Shaping a nanobody against sigma-70

A glutamate sits on a loop of our target, just past the end of a helix, offering a negative charge and a place to accept hydrogen bonds. Around it, the site takes in several helices bearing aromatic, polar and positively charged side chains. The target is RNA polymerase subunit sigma-70 from Bacillales, possibly just one domain of it, and the binder is a nanobody. Every structure and outcome here comes from computation, and none has been measured.

Target sequence: MQHDEEIISAAIQGDRIALQNLLKSEKEKLYRMAYTYVKNEDDALEVFQQTVLQAIESVHQLKEPQYFSTWLVRICINKALAFLKNNKKLIYMDEVEERNLDNGASADVAEQMDVSNALDSLPEKFKTALMLRYYQDFTVKQIATVMECPEGTVKTILHRGLGMLKKDLKGVYADERQRDFN

Starting nanobody: QVQLQESGGGLVQAGGSLRLSCAASERSISEYLMGWFRQAPGREREFLAQIGSILNQPYYAESVKDRTTISRDNAKNTVYLEMNNLNADDTGIYFCAAKYLGFDIRGGDADYWGQGTQVTVSS

Numbering runs straight along each chain, with no antibody scheme. That glutamate is target E148, and at the start it takes hydrogen bonds from S53 and I54 in the nanobody's CDR2 loop. CDR1 meets target Q54 and S58, while CDR3 reaches across target Q61, K63, Y67, W71, R74 and T145. Each round alters the current lead, the best design so far, and is judged against it.

Round 1 is E31D. In CDR1, E31 lies against target Q54 and hydrogen bonds to it and to S58. Is binding worse or better with E31D?

Prediction: Worse. The model no longer places the nanobody with confidence. Aspartate keeps the charge but is one carbon shorter, so it probably struggles to reach the same partners. The starting design stays.

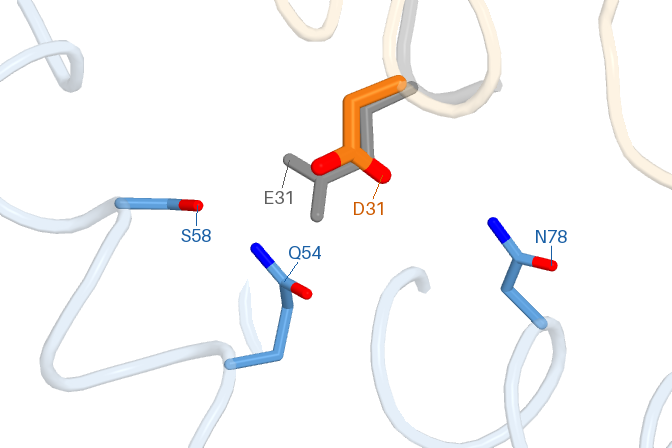
E31D laid onto the earlier pose near target Q54, S58 and N78, with the old side chain gray, the new one orange and target residues blue. These views use one predicted model apiece and draw its polar contacts as dashes; the text follows the consensus of the predictions, so the two can differ.

Round 2 is Y32S/I54M. Y32 in CDR1 only grazes target Q61, while I54 rests against target R74 and bonds to E148 through its backbone. After these changes, does the nanobody bind more or less avidly?

Prediction: Less avidly, it seems, and with no dependable pose. Serine removes a ring that may support the loop, and methionine swaps a compact, branched side chain for a flexible one. Either could be responsible, and neither is kept.

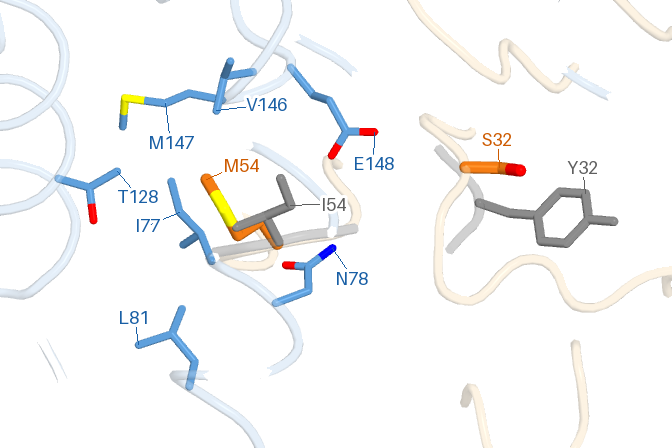
Y32S/I54M, with target I77, N78, L81, T128 and residues V146 to E148.

Round 3 is L33D. This CDR1 leucine sits just within reach of target E148. In the model, does L33D tighten or loosen the complex?

Prediction: It loosens the complex greatly, leaving the pose uncertain. A likely reason is that aspartate brings a negative charge close to E148, though the leucine may also help hold the nanobody's loops in shape. L33 stays.

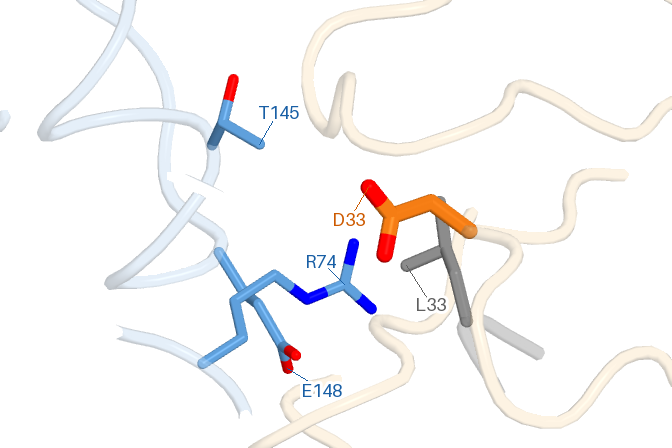
L33D beside target R74, T145 and E148.

Round 4 is Y32S/Y59V. Y32 brushes target Q61, and Y59 in CDR2 lies against target P150. Suppose both changes were present. Would this become a poorer binder?

Prediction: Yes, a much poorer one, and no clear docking emerges. Aromatic rings stack well on proline, which valine cannot imitate. The drop is larger than in round 2, which also included Y32S, but Y59V is not tested alone and its share is uncertain. Both tyrosines remain.

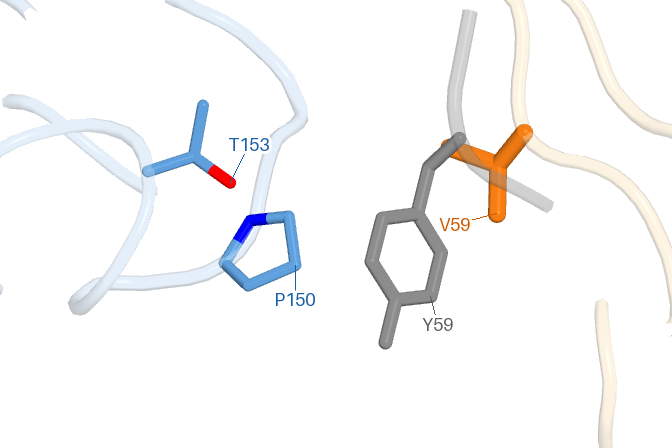
The Y59V change, with target P150 and T153.

Round 5 is Y100D. In CDR3, Y100 hydrogen bonds to target S58 and leans on Q61. What is the expected affinity change?

Prediction: A large decrease. The model cannot settle on a binding position. Aspartate has neither the reach nor the broad face of tyrosine, and its charge may be costly to bury here. The starting design is still the current lead.

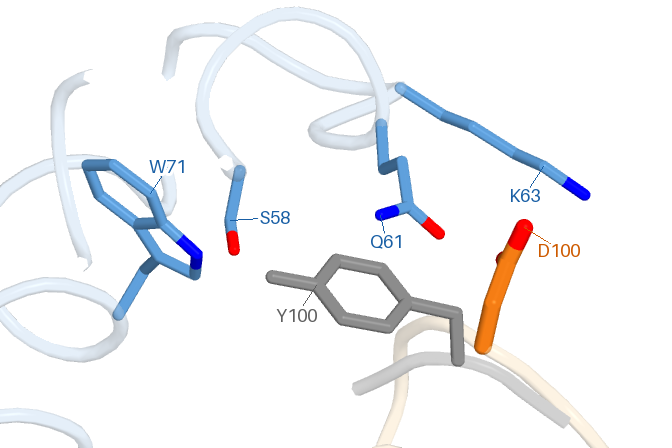
Y100D laid onto the earlier pose, with target S58, Q61, K63 and W71.

Round 6 is F103S. This CDR3 phenylalanine presses against target Y67 and T145. What's the likely effect of F103S?

Prediction: Likely a large gain in binding. S103 gives up those contacts and nestles against target A144. Perhaps the ring is too bulky for the spot, and a small residue lets CDR3 settle closer to the target. A side chain can make contacts and still be in the way. The F103S design becomes the current lead.

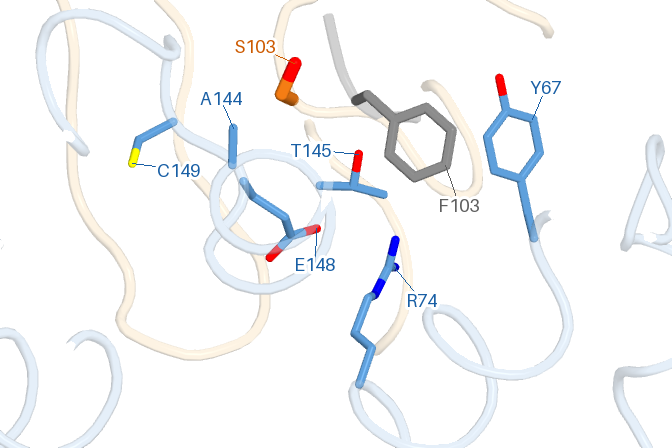
F103S among target Y67, R74, A144, T145, E148 and C149.

Round 7 is S103F/D111Y. S103 sits against target A144, and D111 in CDR3 forms a salt bridge with target K63. Is binding worse or better with this pair?

Prediction: Far worse, with no trustworthy pose. Restoring phenylalanine undoes round 6, which could by itself explain a large drop. Tyrosine also cannot form the salt bridge, but that cost is not measured out by any separate variant. The current lead holds.

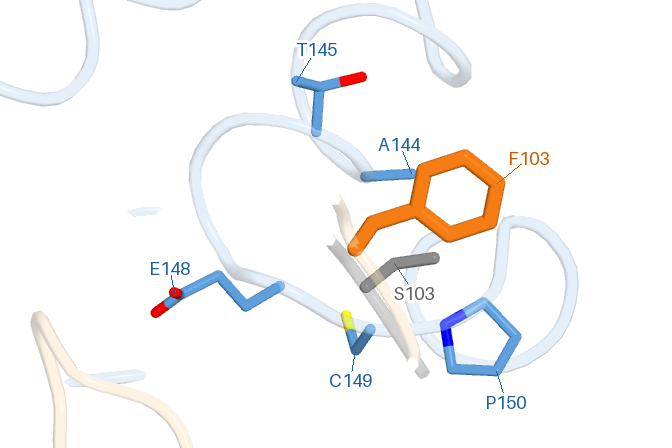
The S103F change, with target A144, T145, E148, C149 and P150.

Round 8 is P58R. This CDR2 proline has no consistent contact with the target. After P58R, does the nanobody bind more or less avidly?

Prediction: Apparently neither; binding looks unchanged. Arginine finds no lasting partner either, suggesting that the position lies outside the working interface. Nearby, nanobody I54 picks up target I77 and L55 picks up M147, to no net benefit. The change is not carried forward.

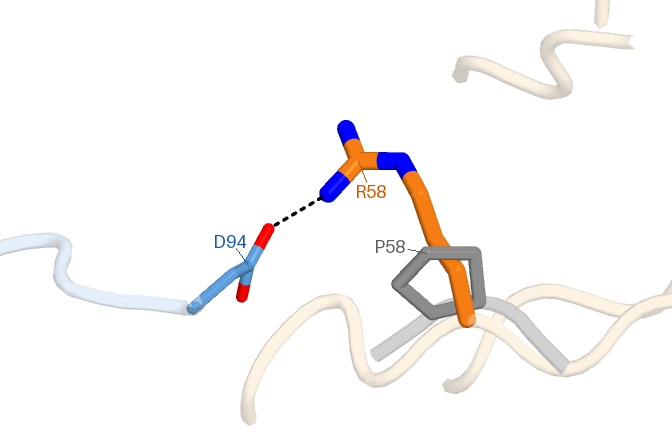
P58R, shown with target D94.

Round 9 is L55D. In the current lead, this CDR2 leucine lies against target L81 and K125. Does L55D tighten or loosen the modelled complex?

Prediction: It loosens it considerably. A nearby lysine might seem to invite an acid, but D55 ends up near the like charge of target E148, and nanobody L101 loses its contact with R74. The patch appears to suit a nonpolar group that can cover L81 and the hydrocarbon stem of K125. Leucine stays.

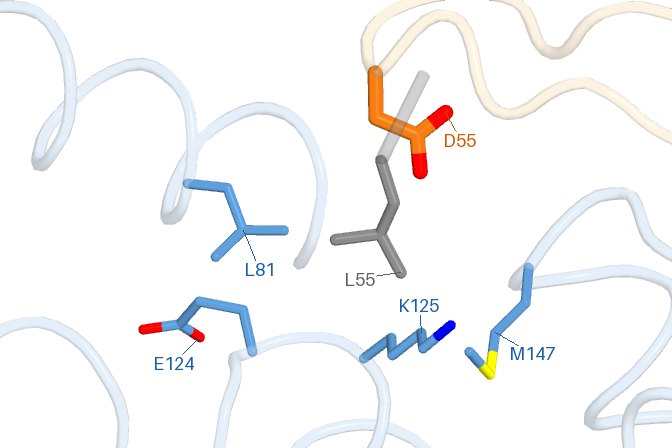
L55D with target L81, E124, K125 and M147.

Round 10 is L101A. L101 in CDR3 is tucked among target Y67, W71, R74 and T145. Suppose alanine stood there. Would this become a poorer binder?

Prediction: No, about as good as before. A101 only skims target L62, Y67, W71 and R74. Nanobody I54 gains I77, but the backbone bonds from E31 to R74 and from I54 to E148 go, as does the contact of L55 with L81. The contacts do not explain why so much loss costs so little. With no gain, the current lead keeps L101.

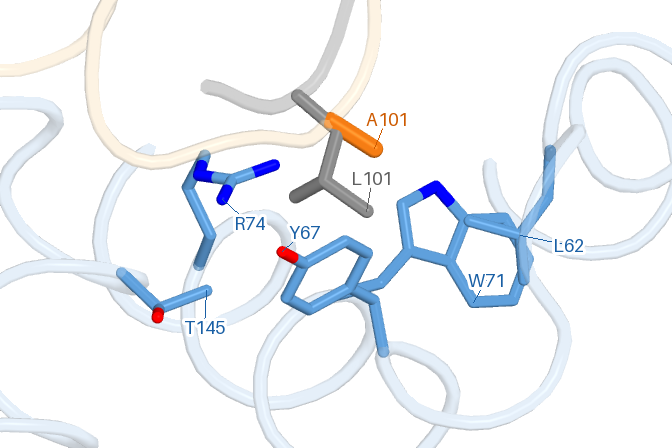
L101A among target L62, Y67, W71, R74 and T145.

Round 11 is G52Y/L101N. G52 in CDR2 lightly contacts target E148, and L101 occupies its niche by target W71 and R74. What is the expected affinity change?

Prediction: A large decrease, and the pose becomes unreliable. Tyrosine may be too large for the space beside E148, or asparagine too polar for the aromatic niche. Since alanine is tolerated at 101, lost bulk alone seems an unlikely cause. Both changes are dropped.

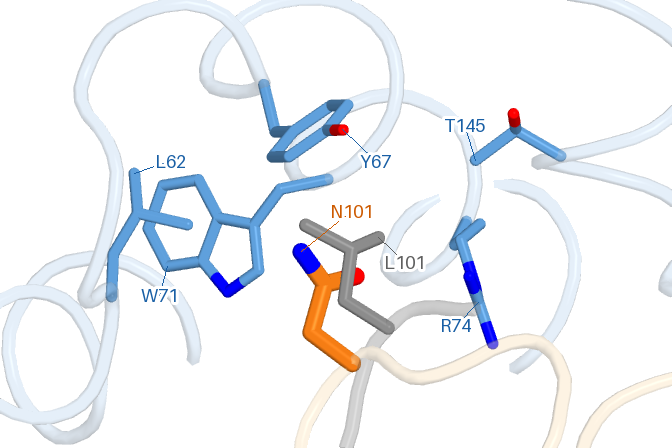
The L101N change, with target L62, Y67, W71, R74 and T145.

Round 12 is S103T, which adds a methyl group to the serine resting against target A144. What's the likely effect?

Prediction: Likely a large loss in binding. T103 meets target T145 and E148 in place of A144, and the interface shuffles. On the nanobody, I54 gains target I77, L55 trades L81 for T128, L101 loses T145, and the backbone bond to R74 passes from E31 to L101. Taken with the phenylalanine result, this suggests a spot too tight for even a branched side chain. Serine remains.

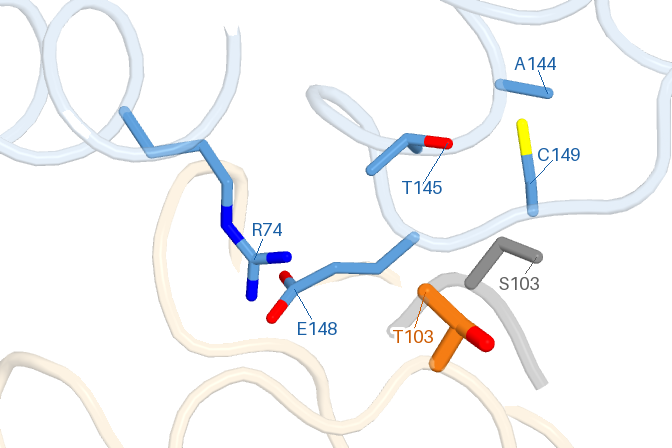
S103T with target R74, A144, T145, E148 and C149.

Round 13 is S30L. S30 in CDR1 makes only glancing contact with target N78. Is binding worse or better with S30L?

Prediction: Worse. Leucine merely brushes target R74 and N78, while nanobody E31 loses its hydrogen bond to S58, L55 leaves L81 and Y100 leaves W71. The extra bulk may nudge the nanobody out of place at this polar edge. The current lead is unchanged.

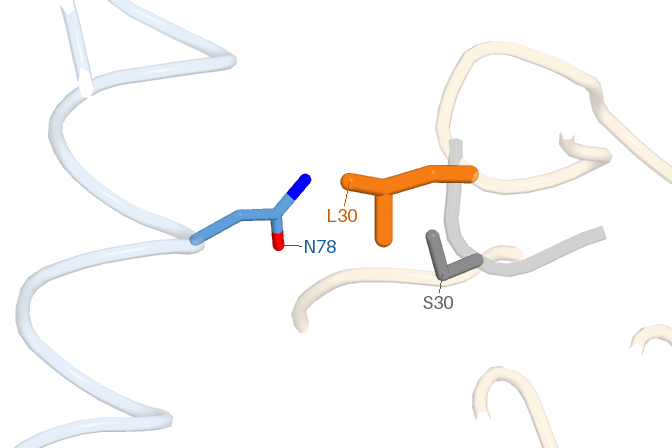
S30L beside target N78.

Round 14 is G52S/R106V. G52 is at the fringe of target E148, and R106 in CDR3 just reaches target P150. After these changes, does the nanobody bind more or less avidly?

Prediction: More avidly, it seems. S52 now fits against E148, and V106 makes no regular contact. The gain comes despite the loss of hydrogen bonds from nanobody E31 to Q54 and from the I54 backbone to E148. Serine may fill a small gap that tyrosine would overfill, but removing the arginine could also help, so the credit is shared. Both changes join the current lead.

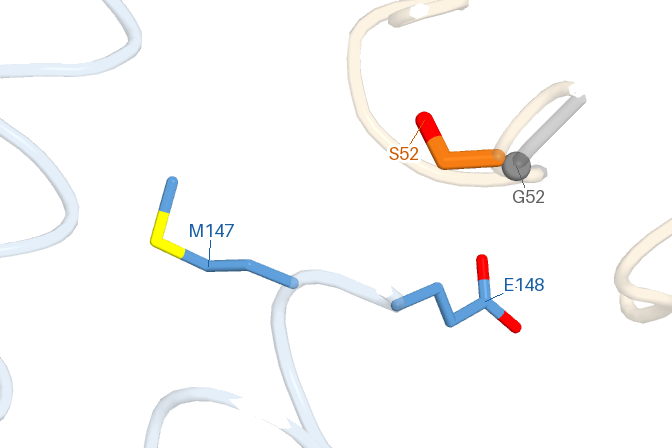
The G52S change, with target M147 and E148.

Round 15 is Q57I. In CDR2, Q57 has only a faint contact with target K125. In the model, does Q57I tighten or loosen the complex?

Prediction: It tightens the complex. I57 settles against target K125 and M147, and nanobody L55 gains T128. Isoleucine probably extends the nonpolar cover that L55 provides over this patch. The change is kept.

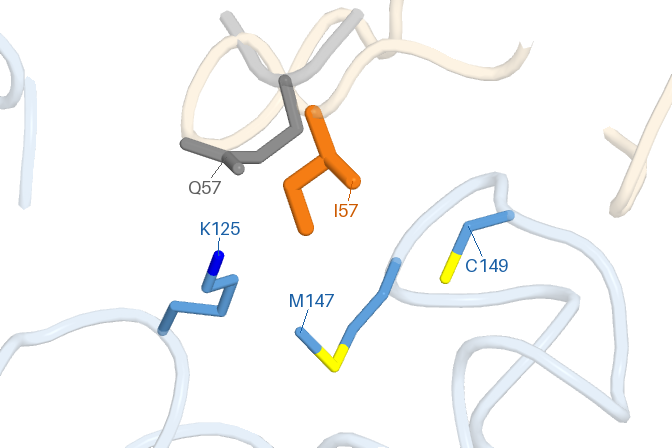
Q57I with target K125, M147 and C149.

The best design overall carries G52S/Q57I/F103S/R106V. It is predicted to bind far better than the start, and its modelled interface is confident.

Final nanobody: QVQLQESGGGLVQAGGSLRLSCAASERSISEYLMGWFRQAPGREREFLAQISSILNIPYYAESVKDRTTISRDNAKNTVYLEMNNLNADDTGIYFCAAKYLGSDIVGGDADYWGQGTQVTVSS

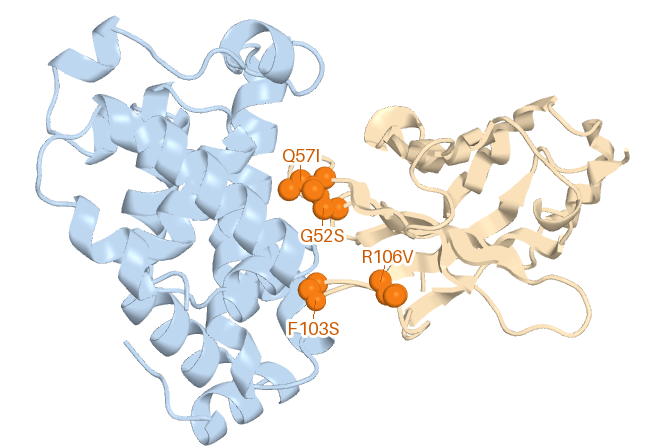
The final complex, with the target pale blue, the nanobody pale orange and the side chains that differ from the start as orange spheres.

So what does this target want? The predictions favor nonpolar side chains in CDR2: I54 against target R74, I77 and N78, L55 against L81, E124, K125 and T128, and I57 against K125 and M147. Around target E148 they favor uncharged neighbors, with nanobody L33 and S52 alongside it and S53 supplying hydrogen bonds. In CDR3 they favor tyrosine at 100, meeting target Q61 and W71, and serine at 103, which sits against A144 and makes a backbone hydrogen bond with C149. Leucine or alanine serves at 101. CDR1 does best with glutamate's length at 31 and a small residue at 30.

The best design also retains Y32 by target Q61, Y59 on P150 and the D111 salt bridge to K63, though none is tested alone. The predictions argue against aspartate at 33, 55 or 100, leucine at 30, and threonine or phenylalanine at 103, and less certainly against a large ring at 52 or a polar group at 101.